# Designing a nanobody against a Rop-like nitrogen fixation protein

The target was a Rop-like family nitrogen fixation protein from Mesorhizobium.

Target sequence: MSNLDEMGKKVRKLQLRAAIAKTNLRDLAEDLPVNWTEIEEVAEKTHAVYAELDGAKRELAAMKNSR

Starting nanobody: EVQLVESGGGLVQAGGSLRLSCAASGFTVRDYAVGWYRQAPGKQRVVVASIFDGGVIYYPDSVKGRFTISRDNAKNTVYLQMNSLKPEDTAVYYCAKISLRGKRKTHWGQGTQVTVSS

The predicted pose of the binder on its target:
Amino acid sequence: MSNLDEMGKKVRKLQLRAAIAKTNLRDLAEDLPVNWTEIEEVAEKTHAVYAELDGAKRELAAMKNSR
Amino acid sequence: EVQLVESGGGLVQAGGSLRLSCAASGFTVRDYAVGWYRQAPGKQRVVVASIFDGGVIYYPDSVKGRFTISRDNAKNTVYLQMNSLKPEDTAVYYCAKISLRGKRKTHWGQGTQVTVSS
């Protein structure tokens, strides 16, 4: 498998992880004030996965453009 | 109140197709994680397809390439197209509004039976 194909798989896995994180963040917000002490942790985890996803998408786009 | 009503189950020969429908009320399917699960006799309920807000989709390997989840936001309805059905797909199929913060917060439909004869 090429590096391009492997990066595409990475992006798809991160897209799923980001969707899960977003769902968890929404569910936390809807249950407030229950578990209000989790806000900072859940937000930080959500931010981290979206940062990873953004980086992977940029790398994939760069690989496609260099062809 | 959240309600999910499945339909479209039935008896089909192996290799055949069925399309399940899940009519949702009390929430907007566009904005939440919704999925299809199945439960075979004596087995645990397991996911066979999920669609998240934003349109990200998940399938386990057992159905990937054969099952397709979709939604019609105008009708507030989620579908499961099942192709190349096998006897091992025989189960009660449930639609769910998925909660990641606890099993008790997931909302389930009543299920629709799918039977695949050999």

All structures and binding effects described here were predicted by a model, and none was measured.

## Round 1: D53P

Proline replaced the binder's Asp53 (numbered sequentially along the chain), a CDR2 residue that lay against the target's Lys22 and formed salt bridges with Lys22 and Arg26. Predicted affinity fell, and the starting design remained the parent sequence. The model could not place the proline variant with confidence, so lost charge pairing and a constrained backbone were only possible explanations.

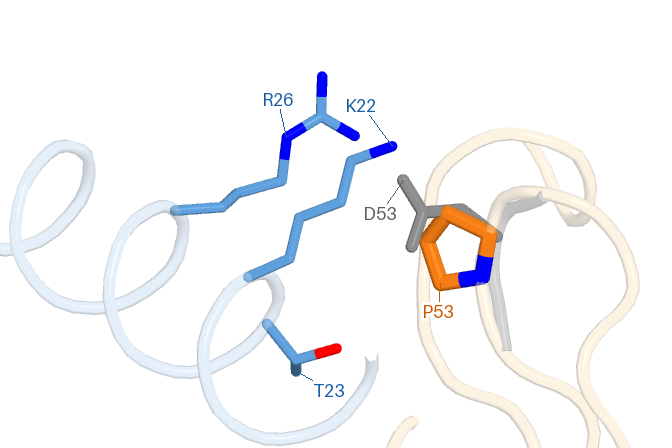
D53P, with the old side chain in gray, the new one in orange, and the target's Lys22, Thr23 and Arg26 in blue. These views use one predicted model apiece and draw its polar contacts as dashes; the text follows the consensus of the predictions, so the two can differ.

## Round 2: S99R

In the binder's CDR3, Ser99 only grazed the target's Asp27. With arginine in its place, the modelled interface improved greatly, and the swap joined the parent sequence.

Arg99 rested on Asp27 and formed salt bridges with the target's Asp27, Glu30 and Asp31. Among other adjustments, the binder's Arg101 gained a backbone hydrogen bond to Asp27. A long, positive side chain probably suited this acidic stretch of helix, which serine could hardly reach.

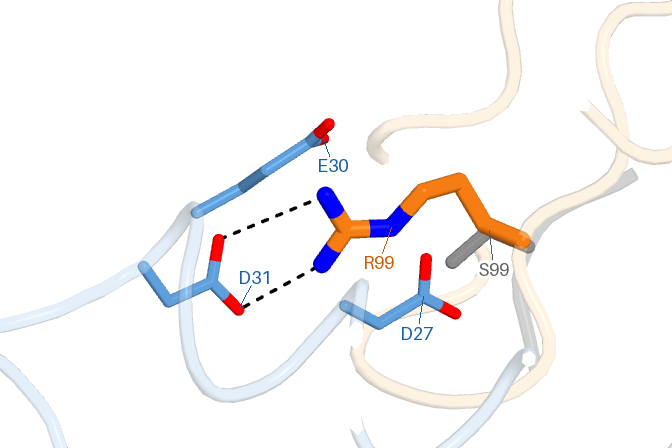
S99R beside the target's Asp27, Glu30 and Asp31.

## Round 3: R99T

The binder's Arg99, paired with that acidic patch, was exchanged for threonine. Computed binding went down sharply, so arginine stayed. Short and neutral, Thr99 scarcely met the target's Asp27, and the binder's Arg101 lost its backbone hydrogen bond there. The swap appeared to undo what arginine had brought.

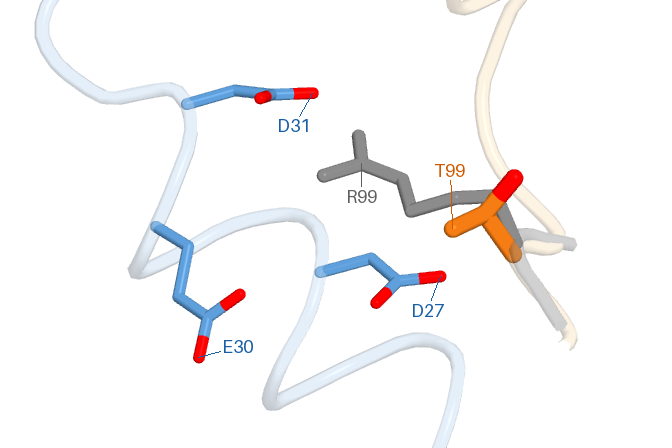
R99T with the target's Asp27, Glu30 and Asp31.

## Round 4: A33L

Ala33, in the binder's CDR1, made only marginal contact with the target's Thr23 and was changed to leucine. By the model, this variant was more likely to bind, and it became the parent sequence, now carrying S99R and A33L. Leu33 packed against Thr23. Threonine offers a methyl group as well as a hydroxyl, and the larger nonpolar side chain probably filled space beside it that alanine had left open.

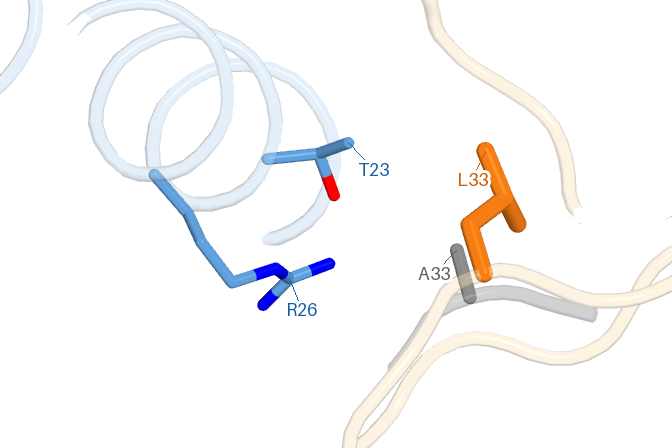
A33L near the target's Thr23 and Arg26.

## Round 5: D53I

Isoleucine took the place of the binder's Asp53, the salt-bridge partner of the target's Lys22 and Arg26. The modelled interface deteriorated, and the swap was dropped. Ile53 lay against both residues, but nonpolar contact apparently could not substitute for a negative charge beside these basic side chains.

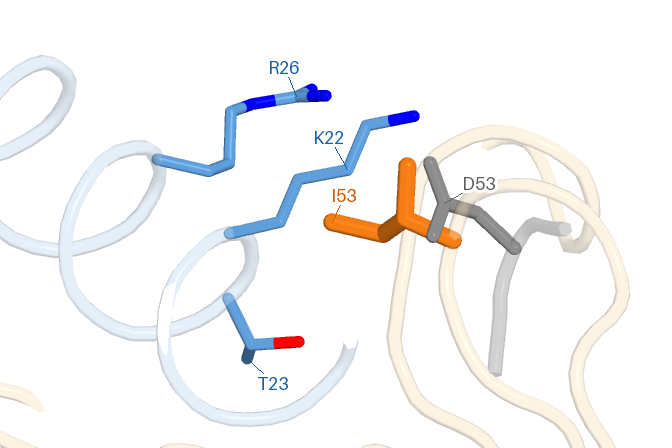
D53I with the target's Lys22, Thr23 and Arg26.

## Round 6: R99S

This swap returned the binder's Arg99 to serine. In the current parent sequence, the arginine formed salt bridges with the target's Asp27 and Asp31, packed against Asp27 and hydrogen-bonded to its backbone. Predicted affinity fell steeply, and Arg99 was retained. Ser99 only brushed Asp27, and the backbone hydrogen bond from the binder's Arg101 disappeared again. Leu33 evidently had not made the arginine dispensable.

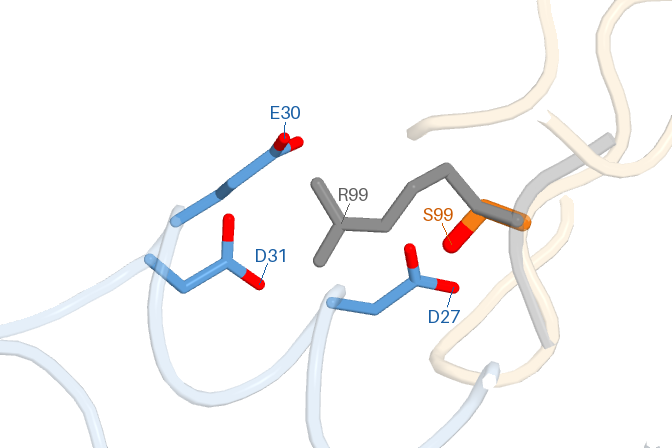
R99S next to the target's Asp27, Glu30 and Asp31.

## Round 7: R101G

Arg101, in the binder's CDR3, lay across the target's Asp27 and Leu28, with a backbone hydrogen bond to Asp27 and a salt bridge to Glu38. Changing it to glycine made the design far less likely to bind, by the model, and the parent sequence stood. Gly101 offered only a backbone hydrogen bond to the target's Asn24. Losing the side chain's contacts was the likely cause, perhaps together with a more flexible loop.

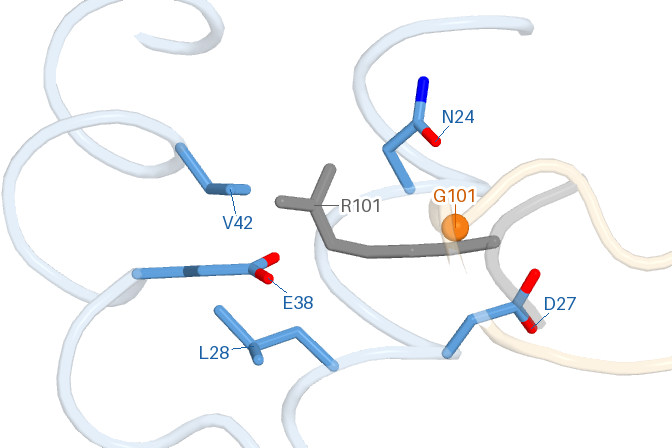
R101G among the target's Asn24, Asp27, Leu28, Glu38 and Val42.

## Round 8: R101Y

The same binder arginine, with its contacts to the target's Asp27, Leu28 and Glu38, was next swapped for tyrosine. Computed binding held about level, and the parent sequence kept Arg101.

Tyr101 had no salt bridge, but it spread over the target's Asn24, Asp27, Leu28, Asn35 and Glu38, with backbone hydrogen bonds to Asn24 and Asp27. Set beside the glycine result, this suggested that the position needed a large side chain, and that broader packing could stand in for charge.

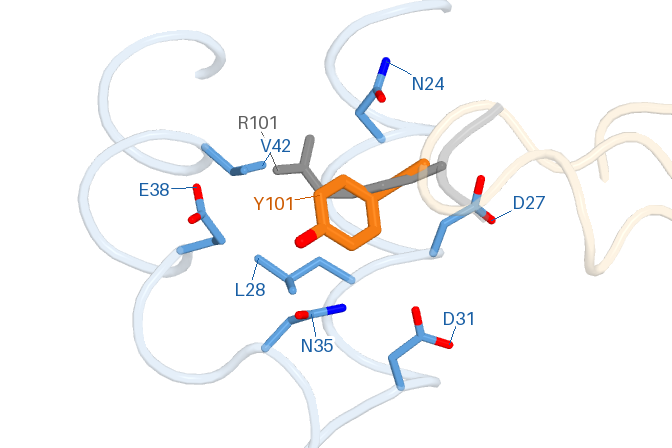
R101Y with target residues including Asn24, Asp27, Leu28, Asn35 and Glu38.

## Round 9: Y32K

Lysine replaced Tyr32 in the binder's CDR1, where the ring leaned on the target's Arg26 and the residue hydrogen-bonded to Glu30. Predicted affinity was essentially unchanged, and tyrosine stayed. Lys32 formed a salt bridge with Glu30 but also brought its positive charge close to Arg26, so attraction and repulsion may have cancelled.

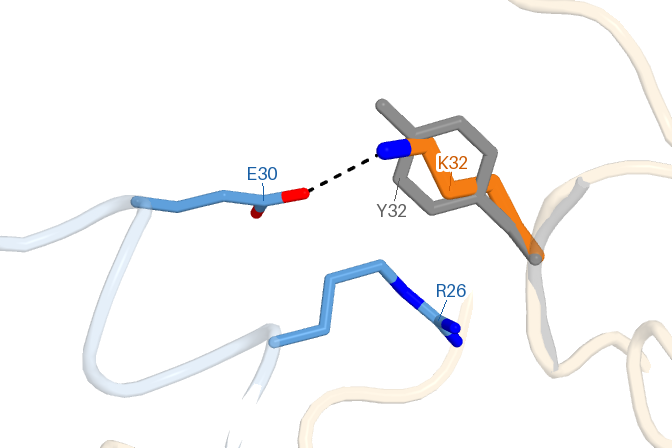
Y32K beside the target's Arg26 and Glu30.

## Round 10: R99Y

Tyrosine was tried in place of the binder's Arg99, which bridged to the target's Asp27 and Asp31. The modelled interface deteriorated, leaving the parent sequence as it was. Tyr99 still packed against Asp27 and made a hydrogen bond to the target's Glu30. Bulk and a neutral hydroxyl seemed to replace only part of what arginine supplied.

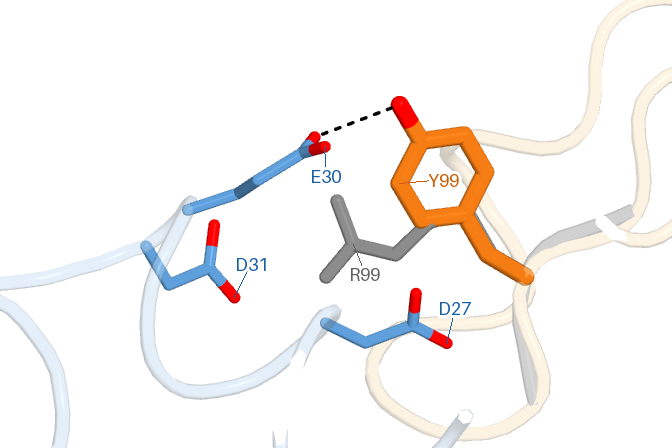
R99Y near the target's Asp27, Glu30 and Asp31.

## Round 11: L33Q

The binder's Leu33, nestled against the target's Thr23, became glutamine. Computed binding went down, and leucine was kept. Although similar in size, the polar Gln33 hardly touched Thr23. Alanine had behaved likewise, which supported nonpolar packing as the source of leucine's advantage.

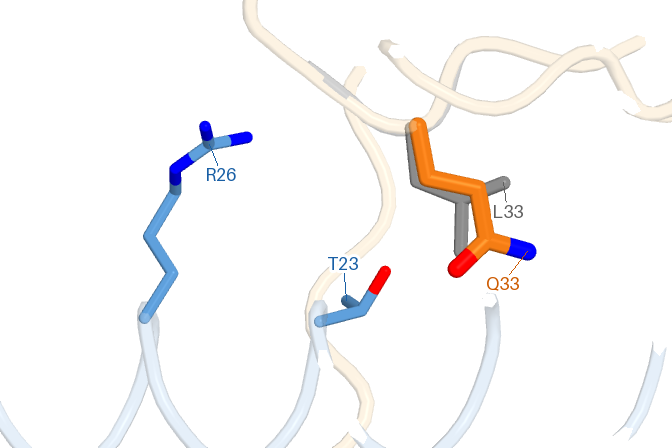
L33Q with the target's Thr23 and Arg26.

## Round 12: R99Q

Glutamine was substituted for the binder's Arg99, the partner of the target's Asp27 and Asp31. By the model, the variant was less likely to bind, and it was set aside. Gln99 reached Asp27 but made neither the salt bridges nor the hydrogen bond to its backbone. Length and polarity without charge were apparently insufficient.

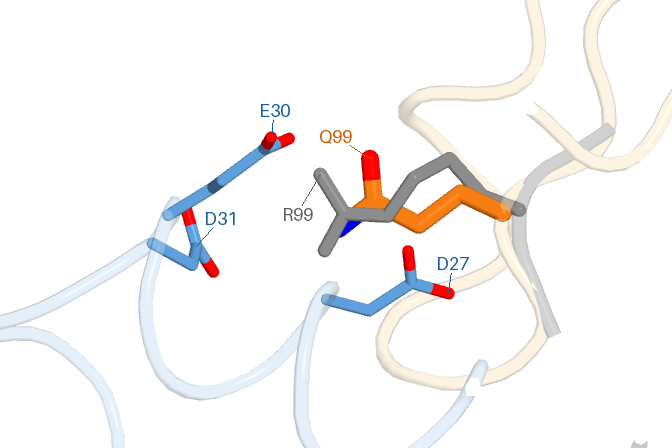
R99Q beside the target's Asp27, Glu30 and Asp31.

## Round 13: D31S

The binder's own Asp31, in CDR1, only skimmed the target's Arg26 and was changed to serine. The modelled interface stayed much the same, and the swap was not carried forward. Ser31 made a backbone hydrogen bond to Arg26, as aspartate had in the starting design. Such a bond needs no particular side chain, which may explain the tolerance.

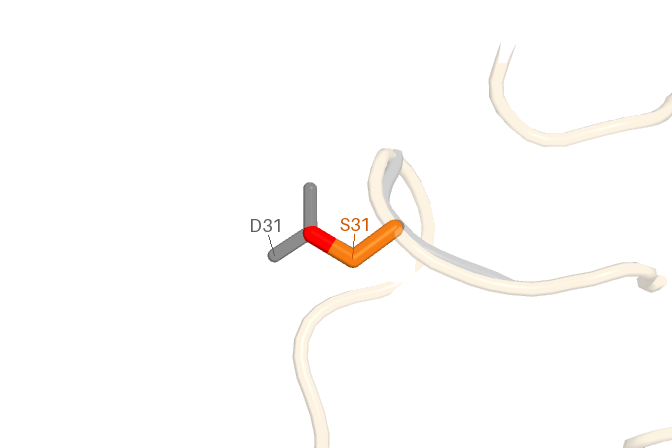
D31S in the binder, with no target residue near enough to be drawn.

## Round 14: F52V

Phe52, in the binder's CDR2, covered a nonpolar patch formed by the target's Leu16, Ala19 and Ile20. When valine replaced it, predicted affinity fell a long way, and phenylalanine was retained.

Val52 reached only Ala19, and the neighboring binder residue Asp53 lost its salt bridges to the target's Lys22 and Arg26. The aromatic ring probably both buried the patch and held the loop where Asp53 could meet its partners.

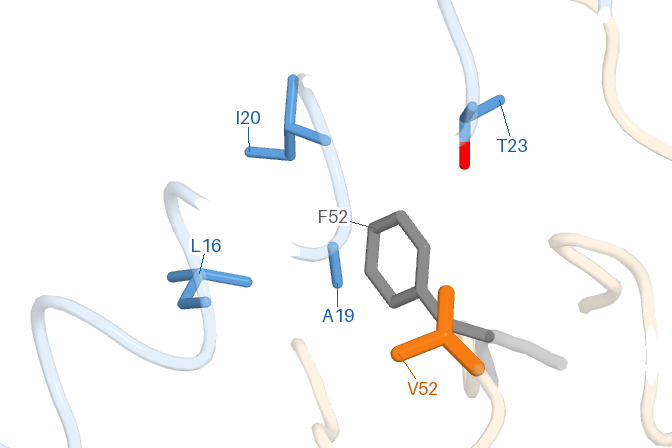
F52V with the target's Leu16, Ala19, Ile20 and Thr23.

## Round 15: D53L

The binder's Asp53, charge-paired with the target's Lys22 and Arg26, was swapped for leucine. Computed binding went down, so aspartate remained. Leu53 packed against the target's Lys22, Thr23 and Arg26. As with isoleucine, the added packing seemed to be worth less than the salt bridges it displaced.

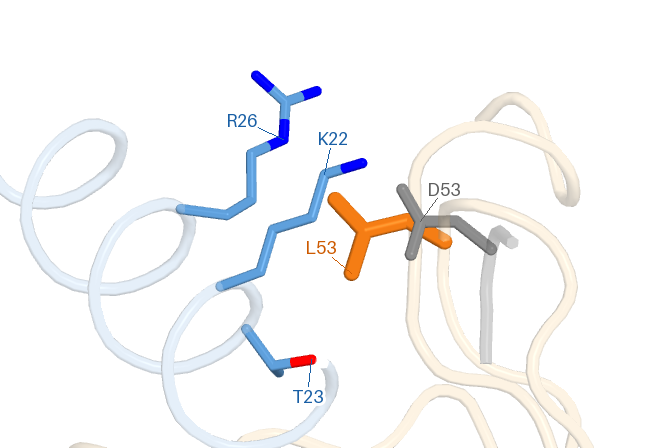
D53L near the target's Lys22, Thr23 and Arg26.

## Round 16: R99N

Asparagine replaced the binder's Arg99, which was salt-bridged to the target's Asp27 and Asp31. Predicted affinity fell, and the parent sequence was unchanged. Asn99 still rested on Asp27, but the salt bridges were gone, as was the backbone hydrogen bond from the binder's Arg101. The remaining packing may explain why asparagine, like glutamine and tyrosine, cost less than serine or threonine.

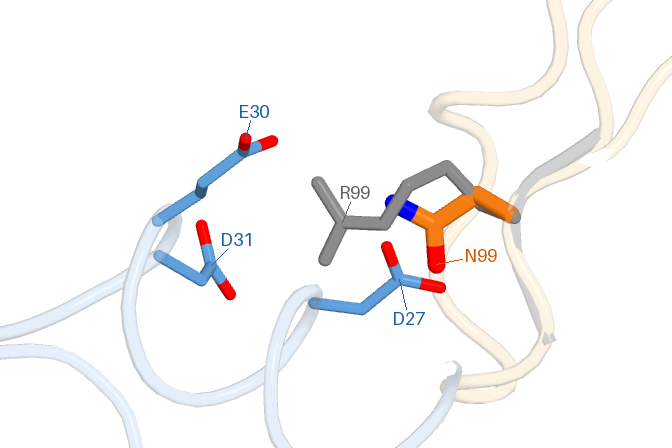
R99N with the target's Asp27, Glu30 and Asp31.

## The design carrying A33L and S99R

The best design overall combined A33L and S99R. Its predicted affinity was far above that of the starting nanobody, and its interface was modelled with confidence.

Final sequence: EVQLVESGGGLVQAGGSLRLSCAASGFTVRDYLVGWYRQAPGKQRVVVASIFDGGVIYYPDSVKGRFTISRDNAKNTVYLQMNSLKPEDTAVYYCAKIRLRGKRKTHWGQGTQVTVSS

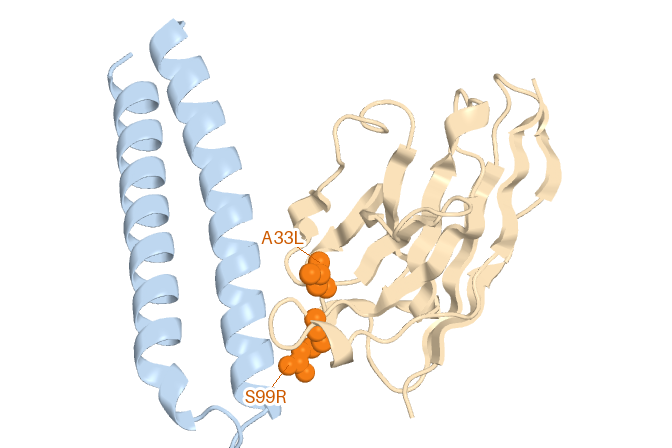
The whole final complex, with the target in pale blue, the binder in pale orange, and the changed side chains Leu33 and Arg99 as orange spheres.

## What the predictions favored

The predictions favored a binder that matched the charged patches on the target's helical surface. Binder position 99 did best with arginine, facing the target's Asp27 and Asp31, and position 53 with aspartate, facing Lys22 and Arg26.

Packing mattered too. The model preferred the large phenylalanine ring at binder position 52, over the target's Leu16, Ala19 and Ile20, and nonpolar leucine at position 33, against Thr23. Position 101 called for a large side chain, with arginine and tyrosine serving about equally. Binder positions 31 and 32 tolerated the swaps tried. The binder's Val56, Tyr58, Leu100 and Lys105 also contacted the target, but their preferences went untested.

By these predictions, the swaps to avoid were neutral residues at binder position 99, especially serine and threonine, nonpolar residues or proline at 53, a small side chain at 52, glycine at 101, and a tiny or polar residue at 33.